The target was acyl carrier protein from Pseudomonadota.

Target sequence: MKAEQSEVVKIIHDANTQIDFDKLSPEIYLRDIGADSLDMMTILLGLQDKYGIEIPDEAVEKLNSVAAICDFINNT

Starting nanobody (binder) sequence, numbered sequentially: QVQLQESGGGLVQAGGSLRLSCAASGNTRGILTKGWYRQAPGKEREFVAGILAGLDTYYADSVKGRFTISRDNAKNTVYLQMNSLKPEDTAVYYCAVSTAVEIRYPEDVDYWGQGTQVTVSS

Folding the sequences together gives this model.
């Protein structure tokens, strides 16, 4: 399974359009550009739905950037 | 409402370089993709280059390796650096922005600039 960065960005944008996407880079922490805990949960649920996966609780804290999310999905 | 203003167009000899700028003003929150289109006389408007947030850049095959899209977030400005210009690059260049992840199709574009003329002489 391969996740593209654009697919992940769409899920993030759907969760909160007010995140500062102009500052987004693959490694930047989403919380550092405006994502809150509700946004992160919404993103996680969107990832599970899009890719048909379950994200274990211990992996959640690792899903902090576009690159980390893509790496997680691509190794699942 | 978003307003887009292009600048930096002009007349340049083949092989030369030119840098276009597009300044955005208004309510720019939620914009996700930015890019450039061009329209040569008698032709349809065509995609040139795009950038998704701070991530991926995309180029039409005809400009790949010669043009570079970039942005300055502090100024809400996107740039198109055009090197090794050819007479075939002569066109009106339009800034384009979208709330979608895709900008390579005109129907995905939410806002267009007024256009700036680029003329490449042989």
């Amino acid at each position: 399974m391969k996740a593209e960065q654009s697919e992940v960005v769409k899920i993030i944008h759907d969760a909160n359009t007010q995140i500062d996407f102009d500052k987004l880079s693959p490694e930047i922490y989403l919380r550092d550009i405006g994502a809150d805990s509700l946004d992160m949960m919404t993103i996680l649920l969107g990832l599970q739905d899009k890719y048909g996966i379950e994200i274990p609780d211990e992996a959640v804290e690792k899903l902090n950037s576009v690159a980390a999310i893509c790496d997680f999905i691509n190794n699942t | 409402q978003v307003q887009l203003q292009e600048s930096g167009g002009g007349l340049v000899q083949a092989g030369g370089s030119l840098r276009l700028s597009c300044a955005a003003s208004g309510n720019t929150r939620g914009i996700l993709t930015k890019g450039w289109y061009r329209q040569a006389p008698g032709k349809e408007r065509e995609f040139v280059a795009g950038i998704l947030a701070g991530l991926d850049t995309y180029y039409a095959d005809s400009v790949k390796g010669r043009f570079t899209i970039s942005r300055d977030n502090a100024k809400n400005t996107v740039y198109l650096q055009m090197n090794s210009l050819k007479p075939e690059d002569t066109a009106v260049y339009y800034c384009a922005v979208s709330t979608a992840v895709e900008i390579r199709y005109p129907e995905d574009v939410d806002y267009w600039g007024q256009g700036t003329q680029v003329t490449v002489s042989s």

All structures and binding effects were predictions from evaluating computer-modelled interfaces, not measurements.

## Mutant 1

The binder received p.Arg29Ala + p.Gly54Leu. In CDR1, Arg29 had formed a salt bridge with target Asp20 and a hydrogen bond to the Gln18 backbone; in CDR2, Gly54 had shared a backbone hydrogen bond with target Leu24.

The mutant ranked worse than the starting design, which remained the running best. Ala29 only grazed target Gln18. Leu54 lay against six target residues, but the backbone bond disappeared and binder residues 52, 53 and 55 each lost a contact. The added bulk may have displaced the loop.

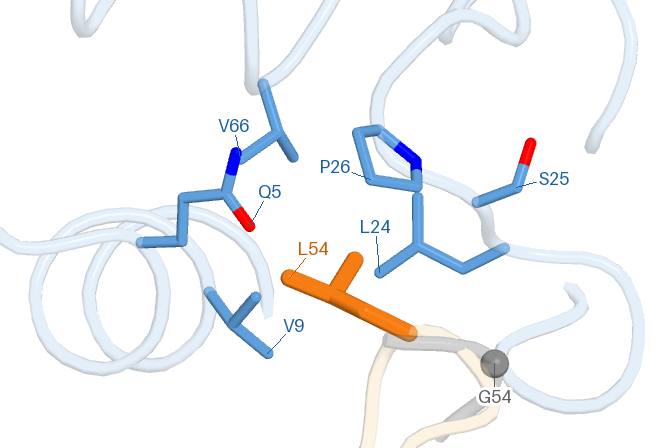
The p.Gly54Leu mutation near target Gln5, Val9, Leu24, Ser25, Pro26 and Val66, with the old side chain gray, the new one orange and the target blue. Here and below, any dashes link polar atoms that lie close in one sampled model; some don't hold up in repeat predictions, and the text doesn't count them.

## Mutant 2

The mutations were p.Tyr58Val + p.Thr99Val. Tyr58 in CDR2 had no persistent target contact, and Thr99 in CDR3 only brushed target His13.

The calculation strongly disfavored the pair, which was dropped. No reliable binding pose emerged. The sparse original contacts did not explain this, although either residue might have supported the binder's own structure.

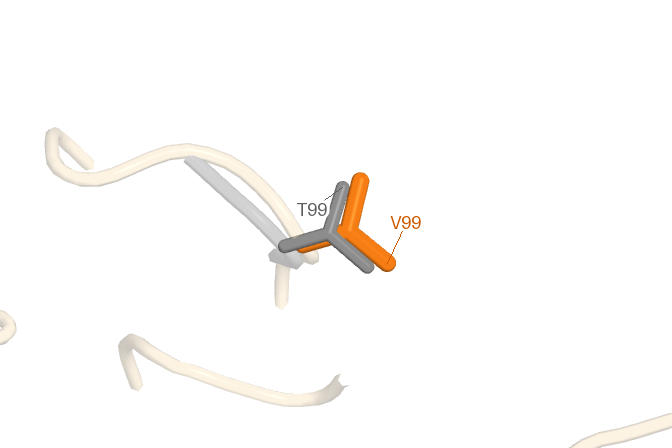
The p.Thr99Val mutation overlaid on the earlier design's pose, with no target residue close enough to draw.

## Mutant 3

This mutant carried p.Leu32Phe + p.Tyr58Pro. Leu32 in CDR1 had rested against target Val9, His13 and Phe21, while Tyr58 made no lasting contact.

It was far inferior by the score and was discarded. The complex could not be modelled with confidence. Phenylalanine may have crowded the hydrophobic patch, or proline may have distorted the binder's backbone.

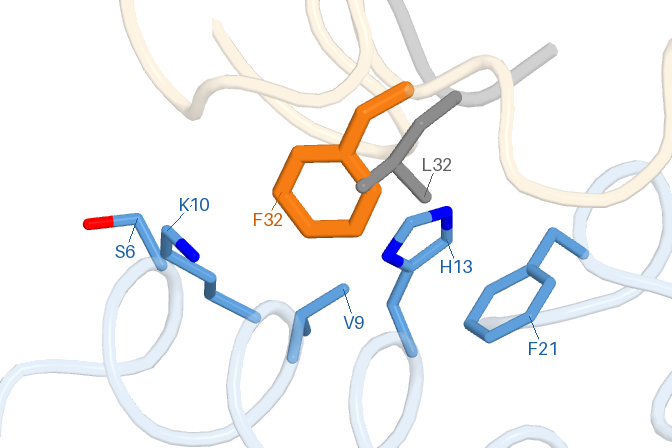
The p.Leu32Phe mutation near target Ser6, Val9, Lys10, His13 and Phe21.

## Mutant 4

The single mutation p.Leu55Ile altered a CDR2 residue that had lain against target Leu24, Ser25 and Pro26.

The predicted effect was positive, and the mutant became the running best. Ile55 kept those contacts and also reached target Val9, although binder Ala53 and framework Arg71 lost their packing against target Phe21 and Asp22, respectively. Branching nearer the backbone probably suited this largely nonpolar surface.

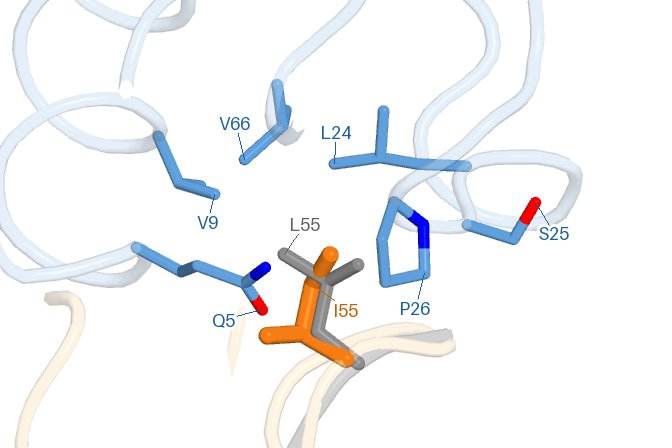
The p.Leu55Ile mutation near target Gln5, Val9, Leu24, Ser25, Pro26 and Val66.

## Mutant 5

Next came p.Arg29Ser + p.Gly54Asn. In the running best, Arg29 hydrogen-bonded to the backbone of target Gln18, and Gly54 to that of Leu24.

The pair ranked better and was carried forward. Ser29 bonded to target Gln18. Asn54 preserved the Leu24 bond, added one to the target Asp22 backbone and touched Ser25. Binder Arg71 exchanged its bond to the Asp22 backbone for a salt bridge, while Ile55 lost target Val9. Compact polar side chains apparently suited the target's exposed loop, though their separate contributions were unresolved.

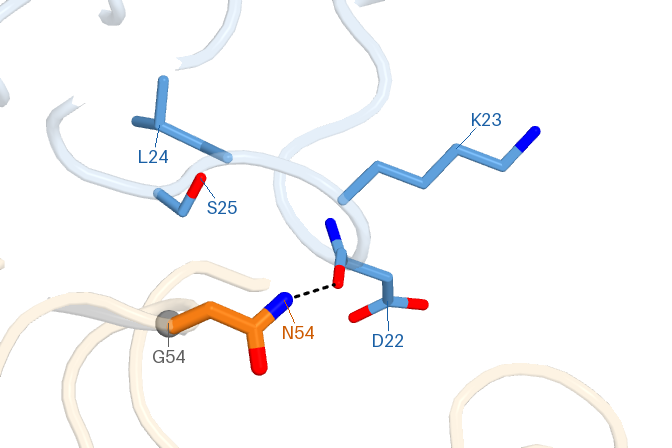
The p.Gly54Asn mutation near target Asp22, Lys23, Leu24 and Ser25.

## Mutant 6

The mutations p.Leu32Ile + p.Asn54Phe replaced the leucine contacting target Val9, His13 and Phe21 and the asparagine bonded to the target backbone at Asp22 and Leu24.

The mutant was inferior by the score, leaving the running best unchanged. Ile32 no longer reached target Val9. Phe54 lay against target Val9 and Leu24 through Pro26 but formed neither hydrogen bond, and binder Gly30 lost its bond to target His13. The new packing seemingly did not repay these losses.

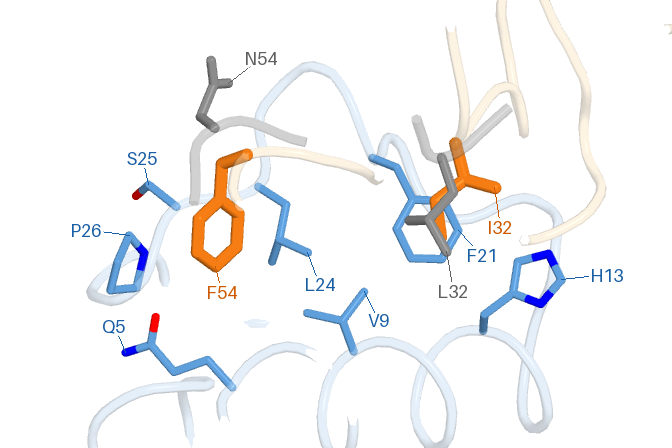
The p.Leu32Ile + p.Asn54Phe mutations near target Val9, His13, Phe21, Leu24, Ser25 and Pro26.

## Mutant 7

With p.Ala53Val, a small CDR2 residue touching target Leu24 was enlarged.

The calculation disfavored the mutation, and Ala53 was retained. Val53 still touched only target Leu24, while binder Ser29 lost its bond to target Gln18 and binder Lys34 its salt bridge to target Asp22. The branched side chain may have shifted the binder in a tight space.

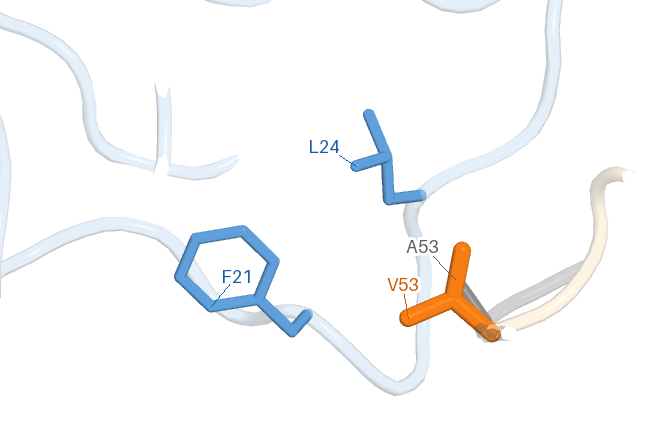
The p.Ala53Val mutation near target Phe21 and Leu24.

## Mutant 8

The mutation p.Lys34Leu replaced the CDR1 lysine that formed a salt bridge with target Asp22.

The predicted effect was strongly negative, so the lysine stayed. No dependable pose was found. Leucine cannot pair with a carboxylate, and as this was the only mutation, the charge pair was probably an important anchor.

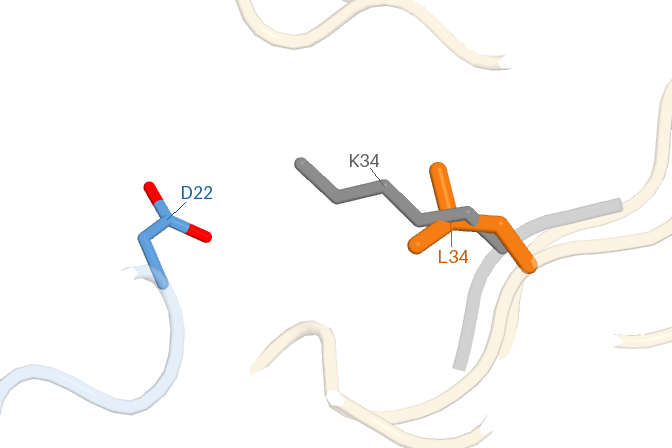
The p.Lys34Leu mutation near target Asp22.

## Mutant 9

This mutant combined p.Ala53Ser + p.Ala100Glu. Ala53 had touched target Leu24, whereas Ala100 in CDR3 had no stable target contact.

It was superior by the score and became the running best. Ser53 kept the Leu24 contact and hydrogen-bonded to the backbone of target Phe21. Binder Asn54 gained another bond to target Leu24, and Ile55 regained target Val9. Glu100 found no steady partner. A small hydroxyl satisfying the target backbone was a plausible explanation, but an effect of Glu100 could not be excluded.

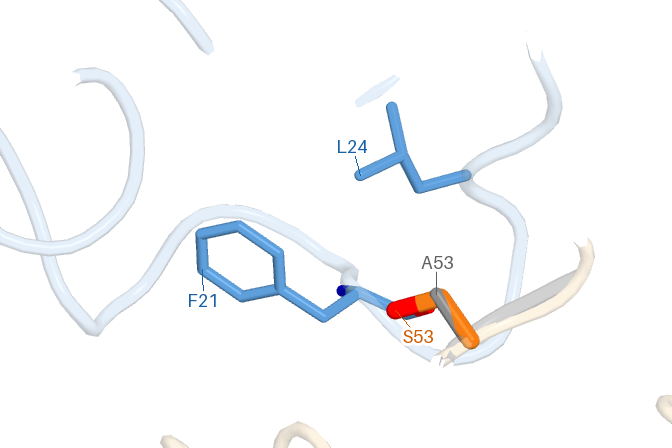
The p.Ala53Ser mutation near target Phe21 and Leu24.

## Mutant 10

The mutations were p.Leu32Ile + p.Asn54Gly. Leu32 had contacted target Val9, His13 and Phe21, and Asn54 had bonded to the target backbone at Asp22 and Leu24.

The mutant ranked far worse and was set aside. Ile32 again missed target Val9, and Gly54 kept only the backbone bond to Leu24. The salt bridges from binder Lys34 and Arg71 to target Asp22 both disappeared, as did a bond from binder Gly30 to target Thr17. Asparagine may have helped hold this polar network together, although Ile32 could also have disturbed it.

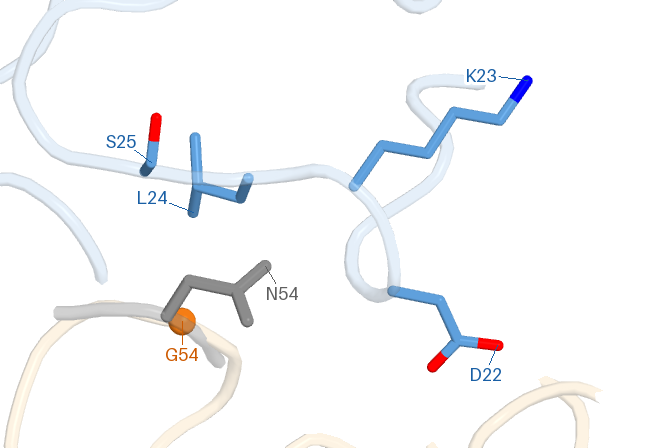
The p.Asn54Gly mutation near target Asp22, Lys23, Leu24 and Ser25.

## Mutant 11

In p.Asn54Tyr + p.Val101Asp, the asparagine bonded to target Asp22 and Leu24 was changed along with a CDR3 valine resting on target Lys10.

Both mutations were dropped after the calculation strongly disfavored the mutant. Tyr54 bonded to target Gln5 and packed broadly, but gave up the backbone bonds, and binder Ser53 lost its bond to target Phe21. Asp101 scarcely reached target Lys10 despite their opposite charges. As with leucine and phenylalanine, bulk at position 54 appeared to compete with hydrogen bonding.

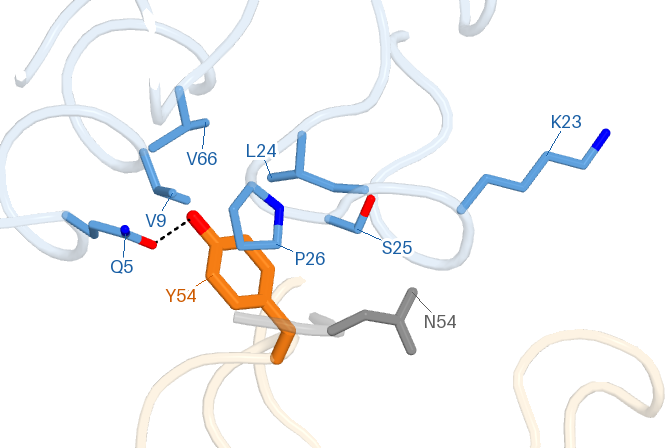
The p.Asn54Tyr mutation near target Gln5, Val9, Leu24, Ser25, Pro26 and Val66.

## Mutant 12

The mutations p.Asp56Glu + p.Arg104Tyr, in CDR2 and CDR3 respectively, involved two residues without consistent target contacts.

The calculation favored the pair, making this the running best. Glu56 just reached target Ser6, and Tyr104 made no steady contact. The contacts did not account for the gain, and neither mutation could be credited alone.

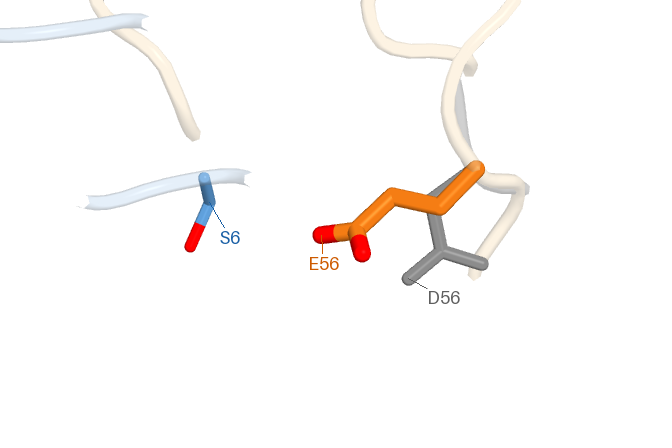
The p.Asp56Glu mutation near target Ser6.

## Mutant 13

The mutation p.Ser53Glu replaced the serine that bonded to the target Phe21 backbone and touched Leu24.

It ranked far worse, and serine was kept. The modelled binder had no well-defined placement. Glutamate was probably too long for a site that accepted alanine and serine but fared worse with valine, and nearby target Asp22 may have repelled its charge.

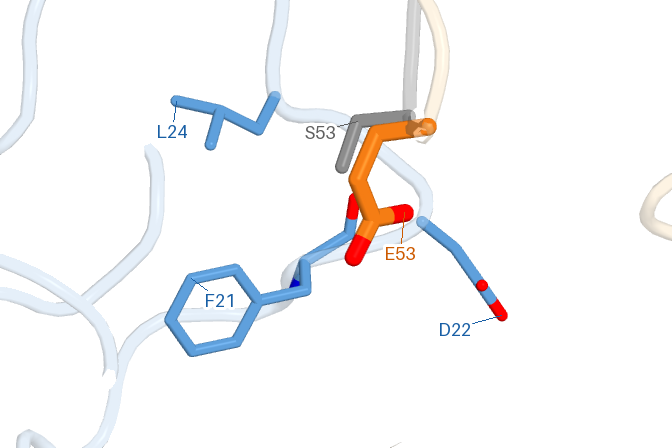
The p.Ser53Glu mutation near target Phe21, Asp22 and Leu24.

## Mutant 14

This mutant carried p.Leu52Tyr + p.Thr99Ser. Leu52 in CDR2 had lain against target Ser6 and Val9, while Thr99 had only marginal contact with target His13.

The predicted effect was strongly negative, and neither mutation was adopted. No credible pose was obtained. Tyrosine may have been too large to fit against the target helix, but both mutants altering Thr99 lacked a reliable pose, so that residue may also have mattered.

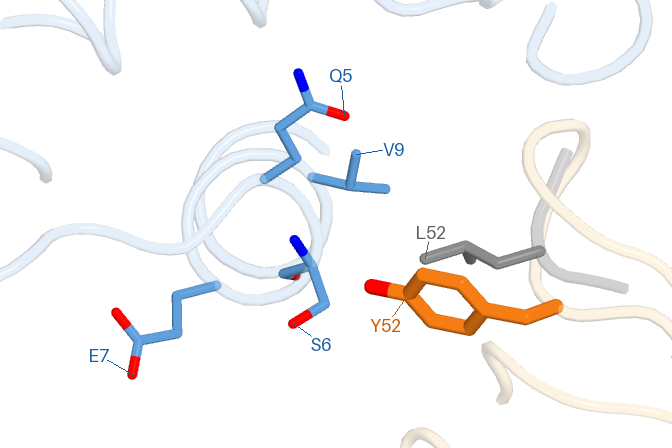
The p.Leu52Tyr mutation near target Gln5, Ser6, Glu7 and Val9.

## Mutant 15

Both mutations in p.Thr28Ala + p.Gly30Gln fell in CDR1. Thr28 had grazed target Asp22, and the Gly30 backbone had bonded to target His13 and Thr17.

Far inferior by the score, the mutant was not pursued. Ala28 had no lasting contact. Gln30 added a bond to target His13 but lost the one to Thr17, and binder Ser29 lost its bond to target Gln18. Glycine may have allowed a close backbone approach that glutamine hindered.

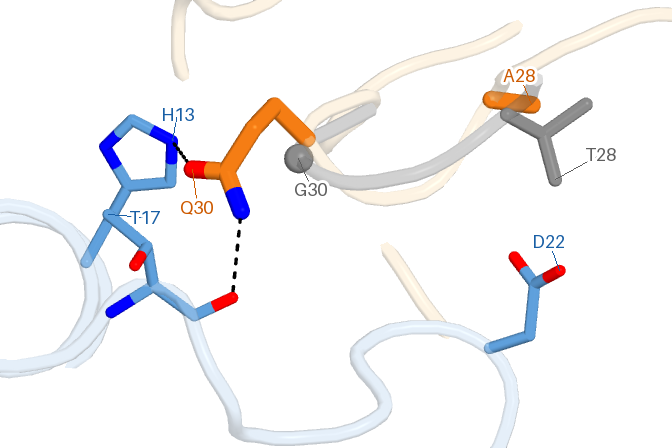
The p.Thr28Ala + p.Gly30Gln mutations near target His13, Thr17 and Asp22.

## Mutant 16

The mutations were p.Ser29Tyr + p.Val101Lys. Ser29 had hydrogen-bonded to target Gln18, and Val101 had rested on target Lys10.

The pair was strongly disfavored by the calculation, and the running best stood. Tyr29 bonded to the target Gln18 backbone and touched Asp20, but binder Gly30 lost both its bonds and Leu32 lost target Val9. Lys101 made no steady contact, though binder Glu102 formed a salt bridge with target Lys10. The ring may have displaced CDR1, and neither charged residue tried at position 101 reproduced valine's packing.

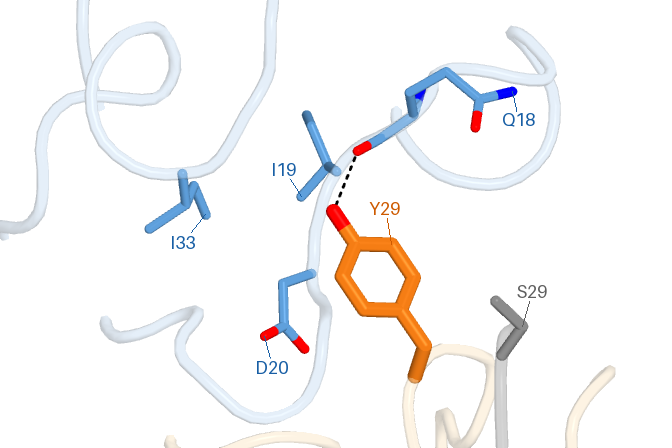
The p.Ser29Tyr mutation near target Gln18, Ile19, Asp20 and Ile33.

## Mutant 17

This mutant combined p.Leu32Asp + p.Glu56Ala. Leu32 had covered target Val9, His13 and Phe21, whereas Glu56 only skimmed target Ser6.

It ranked far worse and was discarded. The pose was too uncertain to assign contacts. Burying a carboxylate against a hydrophobic patch was the likelier cause, although Ala56 was not tested separately.

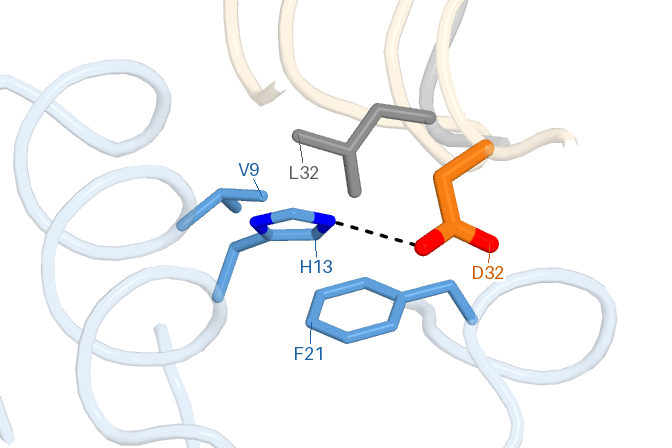
The p.Leu32Asp mutation near target Val9, His13 and Phe21.

## The final design

Mutant 12 was the best overall. It ranked far better than the starting design, had a confidently predicted interface and carried p.Arg29Ser + p.Ala53Ser + p.Gly54Asn + p.Leu55Ile + p.Asp56Glu + p.Ala100Glu + p.Arg104Tyr.

Final sequence: QVQLQESGGGLVQAGGSLRLSCAASGNTSGILTKGWYRQAPGKEREFVAGILSNIETYYADSVKGRFTISRDNAKNTVYLQMNSLKPEDTAVYYCAVSTEVEIYYPEDVDYWGQGTQVTVSS

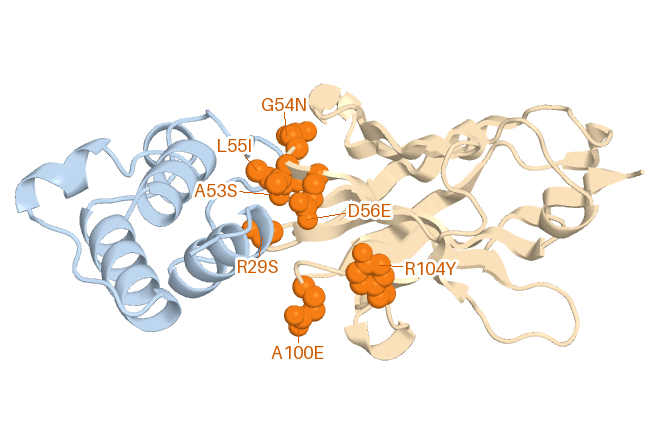
The final complex, with the target pale blue, the binder pale orange and side chains that differ from the start as orange spheres.

## What the predictions favored

Against the target's nonpolar surface, the predictions favored aliphatic binder residues: Leu32 on Val9, His13 and Phe21; Leu52 on Ser6 and Val9; Ile55 on Val9, Leu24, Pro26 and Val66; and Val101 on Lys10.

Along the target's loop, they favored small residues able to hydrogen-bond: binder Ser29 to Gln18, Gly30 to Thr17 and the adjoining His13, Ser53 to the Phe21 backbone, and Asn54 to the Asp22 and Leu24 backbones. Target Asp22 called for positive charge, supplied by binder Lys34 and Arg71.

Single mutations argued against replacing Lys34 with leucine or enlarging position 53 beyond serine. Paired mutations argued, less directly, against bulk at position 54, aromatic rings at 29 and 52, charge at 101, and replacing Gly30, Leu32, Tyr58 or Thr99. Extra packing generally did not improve predicted binding when it came at the expense of hydrogen bonds to the target backbone.